How can a small protein grip a surface where greasy side chains lie among positive charges? The target, a bacterial shikimate kinase, poses this problem with a mostly helical site: covering its nonpolar groups means approaching its lysines and arginines too. Nothing here is measured; every structure and every effect on binding is predicted.

Target: MKSFCFIGLPHSGKSLFGRKISSIINKKYIDTDNIIKKKFNNNNLNDIILNKGEKQYLKEESKVIKHINKNNIILSTGGSAIYCKDGMNHIKNNLNCEIIYLKLSLKEFNNRLIDYNSRGIINPNNLSINNLYEERVYLYNMYKDISFDADNKVELYRKLIKYFN

Starting binder: VKVTLKSEAHYQKLKKIVRKAIEKREERGASEEDYELMLLFIQTSEGESIEELKEDIVEFYDDLDDEDLEDFFSDLDDLFGDDD

A model of the two together, with the target as the first chain:
């Protein structure tokens, strides 16, 4: 019973395509951002991040990930999950997920940001946006089993449908 | 209101709605594969709210203008909002 986990930067399509693919292949869909929103009774992740602060938010994100104990799932994580080493180890080794990285170019990441400060982007090392991008790309590549270019959402969806059929 | 395909007749109405939306996009290079993809996109939204489907369409199809979206969304509201 194979499980899959989508990772990637904010706006890479993790939630959208996680939901669509889970419906196509008839697997249970779990989204850790939705679990966090329910846990804190707040539909706005940015508010949760600002209220708790980055370090506490990452602790809570790691707890949510490590509490998942289901097989045969499609899992999507927040863009900051790669900072949760214990969480990522749980996904890979305990849940036996194939980790799928949805890759955004720097150009497309910047294009999809409206205001990255007001969006509450987790930035533990207080890096410039370009250096944060490079740090995150390094971490996503470290954890991934496979990747797909996510700059064009329609083409990404076609590739994912082909991959899961 | 939820995205629910209640019958074959209901599904045939959806196909017409999607075909109409794709025909408006022909000058932008839309194809039969685009039609099939949009049908699948909506079918895989079964059980979601119509508002969630609309948000997903805006996220997924970022090349649609406001006028095309209004017409398409009106057709979807009529389809999924009707009591059959």
């Amino acid at each position: 019973m194979k499980s899959f986990c989508f990772i990637g930067l904010p706006h890479s399509g993790k939630s959208l395509f996680g939901r669509k693919i889970s419906s196509i292949i008839n697997k249970k869909y779990i989204d850790t951002d939705n679990i966090i929103k329910k846990k804190f009774n707040n539909n706005n992740l940015n508010d949760i991040i600002l209220n708790k602060g980055e370090k506490q938010y990452l602790k809570e994100e790691s707890k949510v990930i490590k509490h998942i104990n289901k097989n045969n799932i499609i899992l999507s994580t927040g863009g900051s999950a790669i900072y949760c080493k214990d969480g990522m180890n749980h996904i890979k080794n305990n849940l036996n997920c194939e980790i799928i990285y949805l890759k955004l170019s720097l150009k497309e990441f910047n294009n999809r940001l409206i205001d990255y400060n007001s969006r509450g982007i987790i930035n533990p090392n207080n890096l410039s946006i370009n250096n944060l991008y490079e740090e995150r790309v390094y971490l996503y590549n470290m954890y991934k089993d496979i990747s797909f270019d996510a700059d064009n959402k329609v083409e990404l969806y076609r590739k994912l449908i082909k991959y899961f059929n | 209101v939820k995205v629910t395909l209640k019958s074959e007749a209901h599904y045939q109405k959806l196909k017409k709605i999607v075909r109409k939306a794709i025909e408006k996009r022909e000058e932008r290079g839309a194809s039969e594969e685009d039609y099939e993809l949009m049908l699948l996109f909506i079918q895989t939204s079964e059980g979601e709210s119509i508002e969630e489907l609309k948000e997903d369409i805006v996220e997924f199809y970022d090349d649609l203008d406001d006028e095309d979206l209004e017409d398409f969304f009106s057709d979807l509201d009529d389809l999924f909002g009707d009591d059959d």

The binder meets the site mainly through its second and third helices. Each step mutates the best design so far and is compared with it.

Problem: Is L40I+F41N a predicted gain or loss for binding?

Solution: Seemingly a large loss. The binder's L40 covers target I24 and I161, while its F41 lies against target L16, K20 and Y157. The variant finds no reliable placement, perhaps because a small polar amide cannot replace that ring, though the newly branched residue 40 may share the blame.

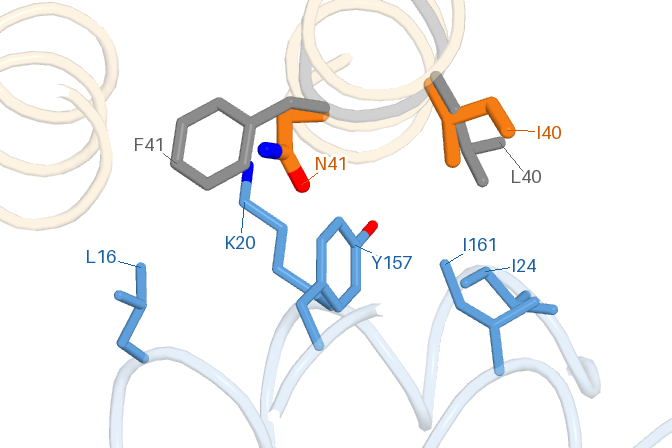
L40I+F41N laid onto the earlier pose near target L16, K20, I24, Y157 and I161, with old side chains gray, new ones orange and target residues blue. Dashes in these pictures mark polar contacts in a single prediction; the text follows the consensus of the predictions, so the two can differ.

Problem: Is L40M+S45E+E52R expected to outperform the starting design?

Solution: No, it underperforms. Methionine keeps leucine's partners, and E45 turns a hydrogen bond with target K20 into a salt bridge. But R52 puts a positive charge beside target R19, which loses its bridges to binder positions 48 and 52. Repulsion plausibly outweighs the new pairing.

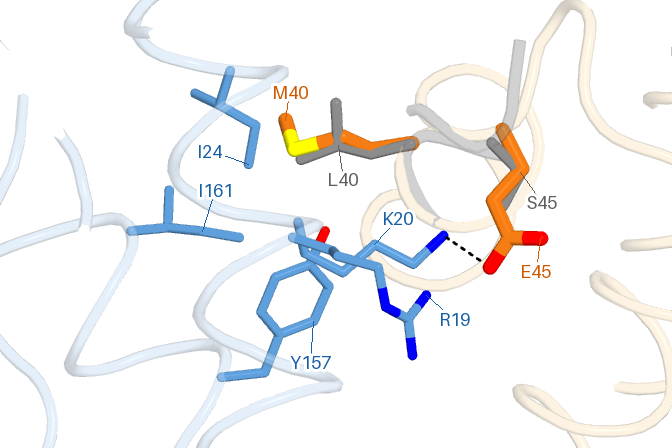
L40M+S45E near target R19, K20, I24 and I161.

Problem: Is predicted binding preserved in D34E+E48L?

Solution: Yes, essentially. Binder residue 34 gives up its salt bridge to target R158 and only grazes target V154. Target R19 loses its bridges to binder positions 48 and 52, while binder T44 gains a backbone hydrogen bond with target S23. These charge pairs seem dispensable, but the starting design stays.

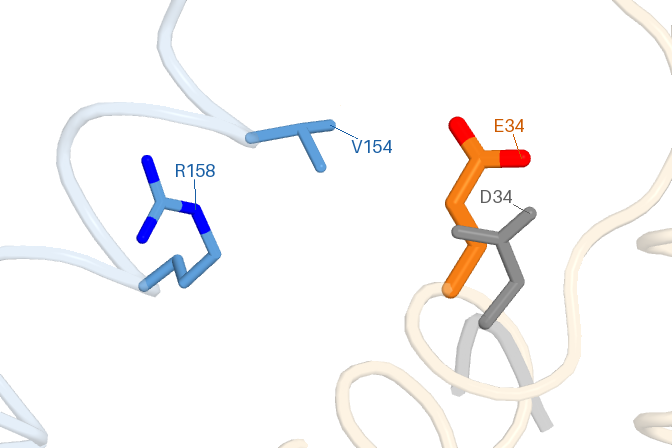
D34E near target V154 and R158.

Problem: Does D34K+L37W help or hurt modelled binding?

Solution: It hurts greatly, leaving no dependable binding mode. Lysine reverses a charge that paired with target R158, and tryptophan may be too bulky where leucine fits against target Y157 and R158.

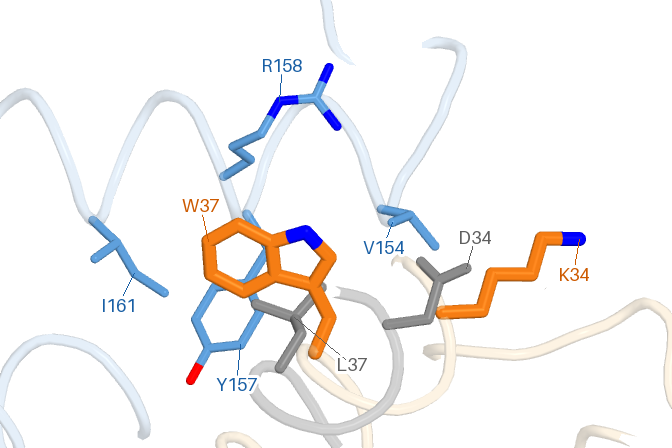
D34K+L37W near target V154, Y157, R158 and I161.

Problem: Does F41M+S45L beat the starting design in the prediction?

Solution: No, it falls far short, and its position on the target is uncertain. Methionine is greasy but lacks phenylalanine's flat face, and leucine cannot supply serine's hydrogen bond to target K20.

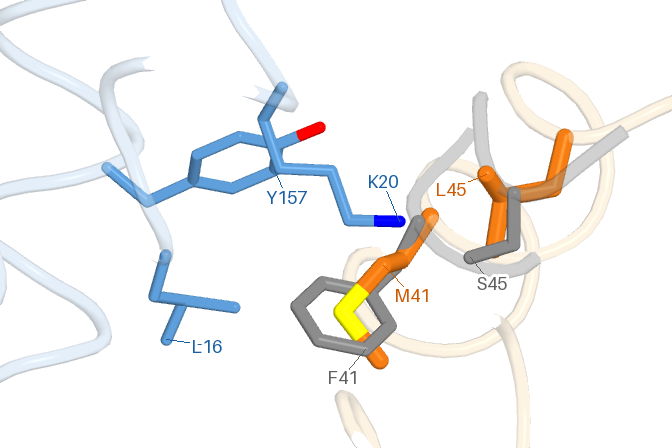
F41M+S45L near target L16, K20 and Y157.

Problem: Does computed binding survive D34H+E52D+F60H?

Solution: It is greatly reduced. The binder's F60 nestles among target L16, F17, K153, V154 and Y157; the more polar histidine touches only target S15 and L16. The binder shifts, and positions 34 and 52 lose their salt bridges. Emptying that largely nonpolar patch is a likely contributor.

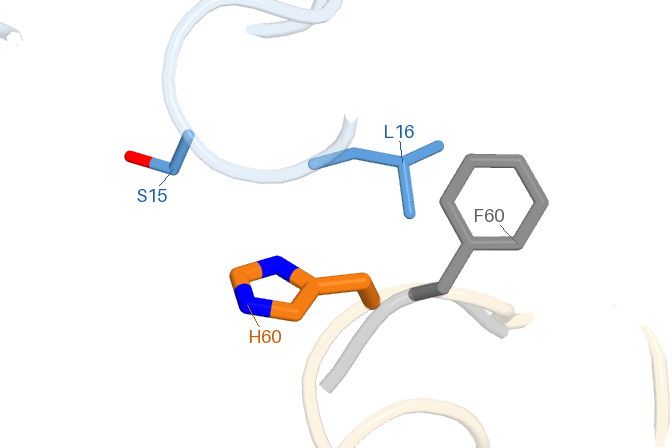
F60H near target S15 and L16, with the old binder laid onto the new pose.

Problem: Would you expect a gain or a loss from L37N+E59H?

Solution: A large predicted loss, with no convincing placement. Asparagine puts a polar group where leucine meets target Y157 and R158, and histidine removes a negative charge beside target K153.

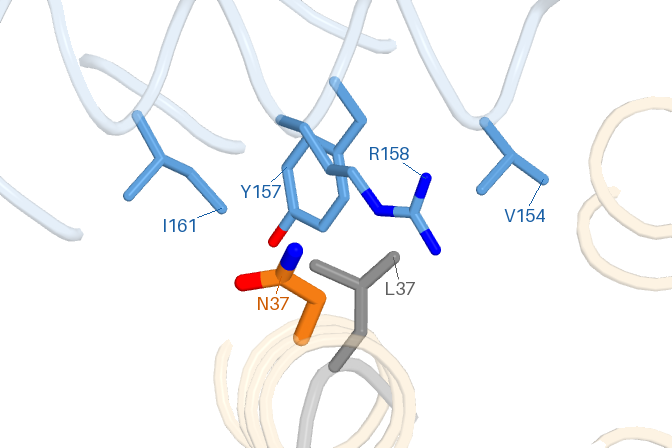
L37N near target V154, Y157, R158 and I161.

Problem: Is L37F+T44H predicted to outdo the starting design?

Solution: No, it does far worse. Binder F37 adds a contact with target V154, and H44 hydrogen-bonds to target Y157. Yet binder D34 loses its bridge to target R158, F41 its backbone bond with target K20, and Y61 its contact with target V154. The larger rings may disturb the surrounding fit.

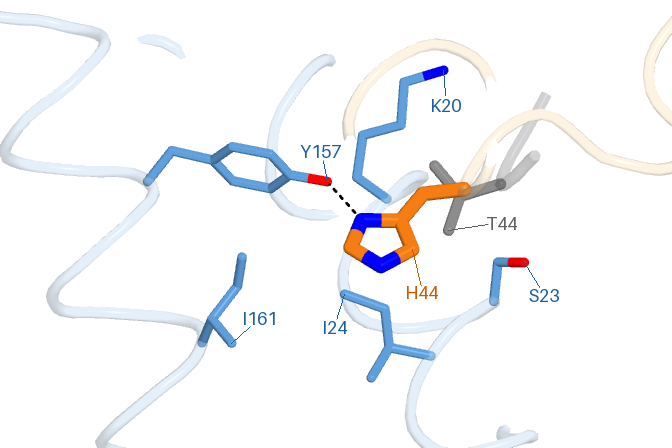
T44H near target K20, S23, I24 and Y157.

Problem: Does modelled binding hold up in F41V+E52R+Y61D?

Solution: No, it drops sharply. Valine retains only target Y157 among the ring's partners, D61 lets go of target V154, and R52 again faces target R19. Lost packing and repulsion probably combine.

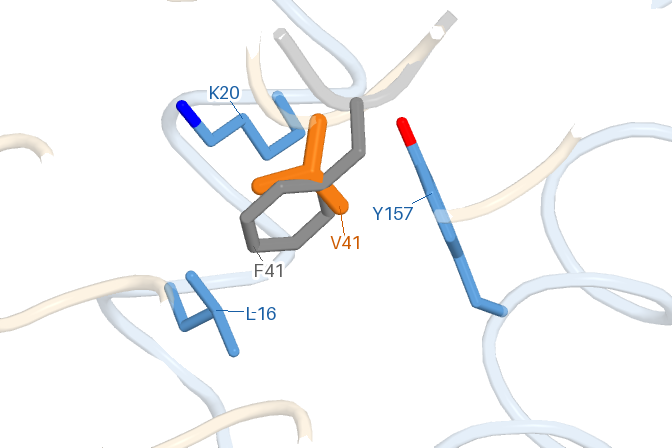
F41V near target L16, K20 and Y157.

Problem: Is L40N+F41L+E48N a computed gain or loss?

Solution: Seemingly a large loss, and the binder cannot be placed reliably. The mutations remove nonpolar cover from target I24 and I161, shrink the ring beside target Y157, and neutralize a partner of target R19.

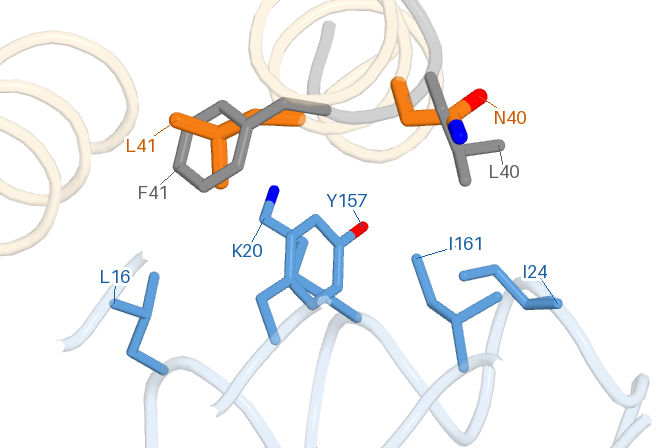
L40N+F41L near target L16, K20, I24, Y157 and I161.

Problem: Is T44S+F60L expected to outperform the starting design?

Solution: Yes, and it becomes the best design so far. Leucine keeps the ring's partners except target L16. Serine stays against target I24, touches target K20 and makes a backbone hydrogen bond with target S23. Binder L37 now reaches target I161, and both L37 and F41 form backbone bonds with target Y157, though F41 loses its bond with target K20. Smaller side chains may let the helices settle better, but neither mutation can be credited alone.

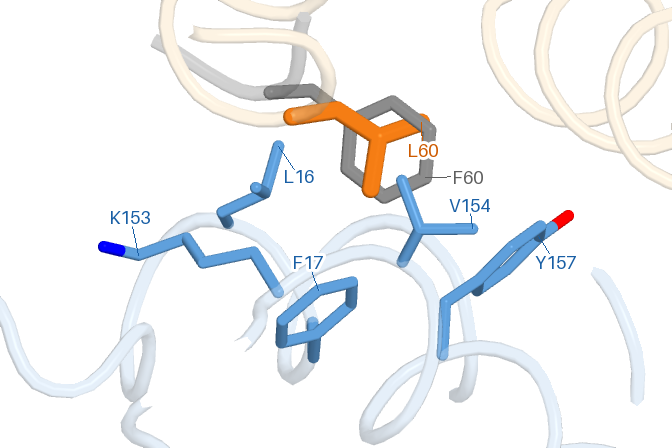
F60L near target L16, F17, K153, V154 and Y157.

Problem: Is predicted binding preserved when F41Q+E59K is added?

Solution: No, it is much reduced, and the binder sits differently. Glutamine hydrogen-bonds to target Y157 but abandons target L16 and K20. K59 leaves target L16 and K153, possibly repelled by the latter.

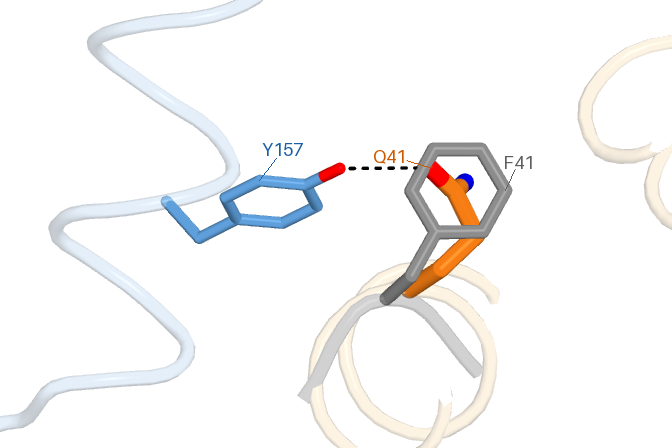
F41Q near target Y157, with the old binder laid onto the new pose.

Problem: Does E33D+F41L+E48K bring a modelled gain or loss?

Solution: A large loss, with no trustworthy arrangement. Aspartate shortens the reach toward target R158, leucine removes the ring at 41, and lysine reverses a charge that now pairs with target R19 and K20.

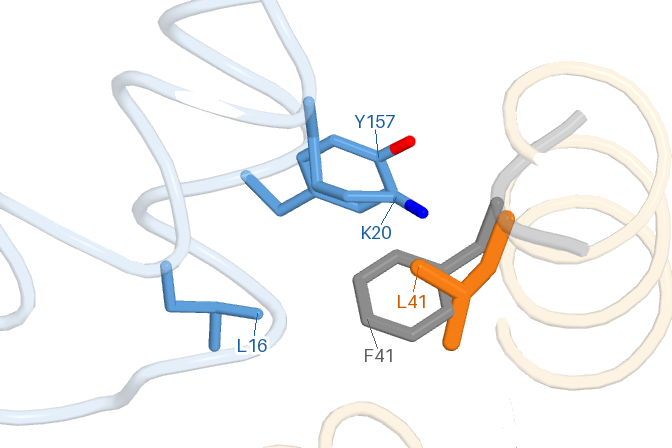
F41L near target L16, K20 and Y157.

Problem: Does E33M+E52D+L60I surpass the best design so far in the prediction?

Solution: No, it underperforms. Isoleucine keeps leucine's partners, but M33 only brushes target R158 and the shorter D52 misses target R19. Binder L37 also loses target I161 and its backbone bond with target Y157, so looser packing may matter alongside the missing salt bridges.

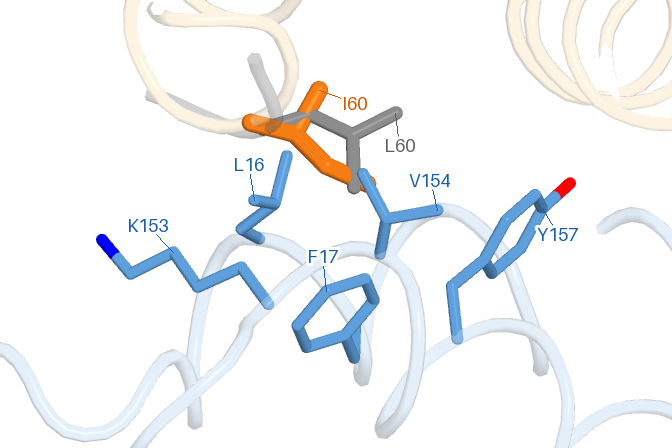
L60I near target F17, K153, V154 and Y157.

Problem: Is computed binding retained in L40F+D56E+L60V?

Solution: No, it falls steeply. Binder E56 keeps the bridges to target R19 and K20, but F40 leaves target I24 and I161, and V60 trades target Y157 for L16. Binder L37 also loses its backbone bond with target Y157. Poor nonpolar fit seems the likelier cause.

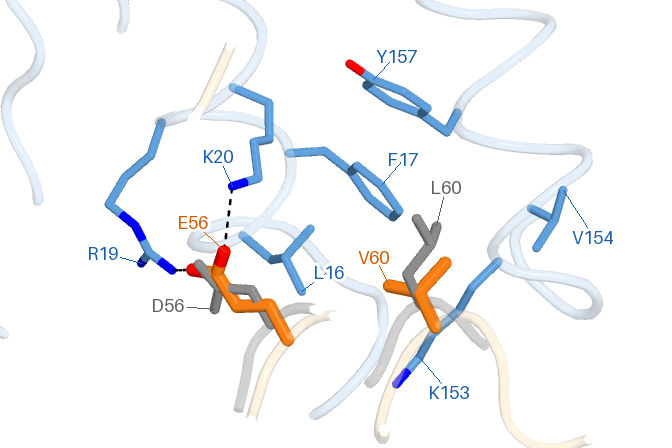
D56E+L60V near target L16, F17, R19, K20 and Y157.

Problem: Is H10Q+E27G+E52Q a predicted gain or loss?

Solution: Seemingly a gain, and all three mutations carry forward. Neutral Q52 rests against target R19 in place of a salt bridge, while binder positions 10 and 27 stay clear of the target. The contacts do not explain the improvement.

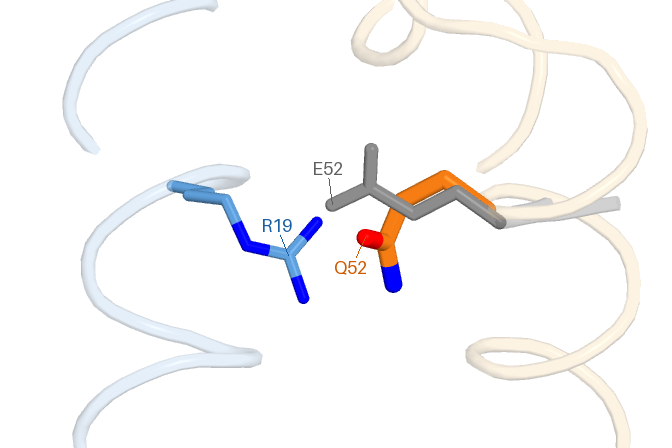
E52Q near target R19.

Problem: Is R28K+M38F+F72L expected to outperform the best design so far?

Solution: Yes, and these mutations are kept too. None of these positions touches the target steadily, before or after. Binder F41 regains its backbone bond with target K20, while binder E48 loses its bridge to that lysine. A subtle adjustment within the binder may be responsible.

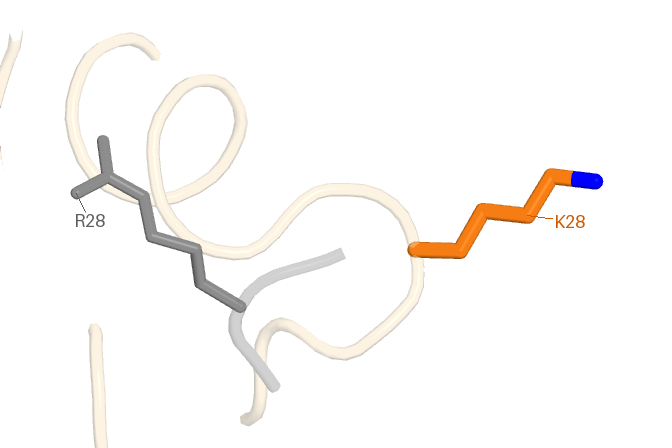
R28K with the old binder laid onto the new pose and no target residue close enough to draw.

The best design overall combines T44S+F60L, H10Q+E27G+E52Q and R28K+M38F+F72L. It is predicted to bind far better than the start, with a confidently modelled interface.

Final binder: VKVTLKSEAQYQKLKKIVRKAIEKREGKGASEEDYELFLLFIQSSEGESIEQLKEDIVELYDDLDDEDLEDLFSDLDDLFGDDD

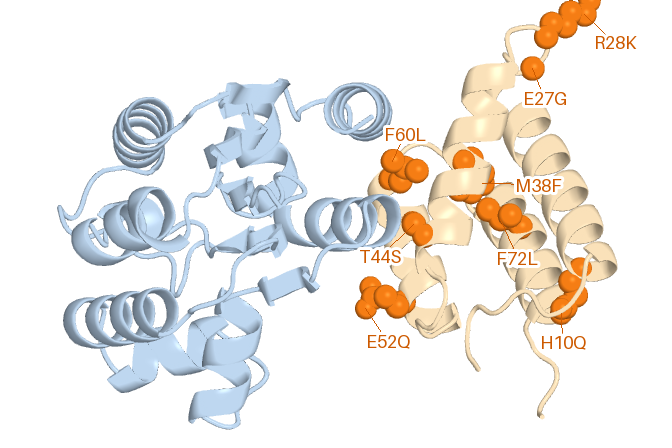
The final complex, with the target pale blue, the binder pale orange and side chains that differ from the start as orange spheres.

What does this target want? The predictions favor a closely fitted nonpolar core: binder L37 against target Y157, R158 and I161, L40 over target I24 and I161, and F41 across target L16, K20 and Y157. Every variant altering these positions fares worse, though always with other mutations present. Leucine at binder position 60 suits the patch around target F17 and V154, in company with a small serine at 44. Binder S45 hydrogen-bonds to target K20, and Y61 covers target V154.

Around the core, the predictions favor acidic or neutral side chains. Binder D56 pairs with target R19 and K20, E48 with target R19, and E59 with target K153, while glutamine serves at 52. Some salt bridges can go without a predicted penalty, so adding charge pairs is no goal in itself. The changes to avoid are positive charges facing the target's lysines and arginines, polar or oversized replacements in the core, and loss of the ring at 41.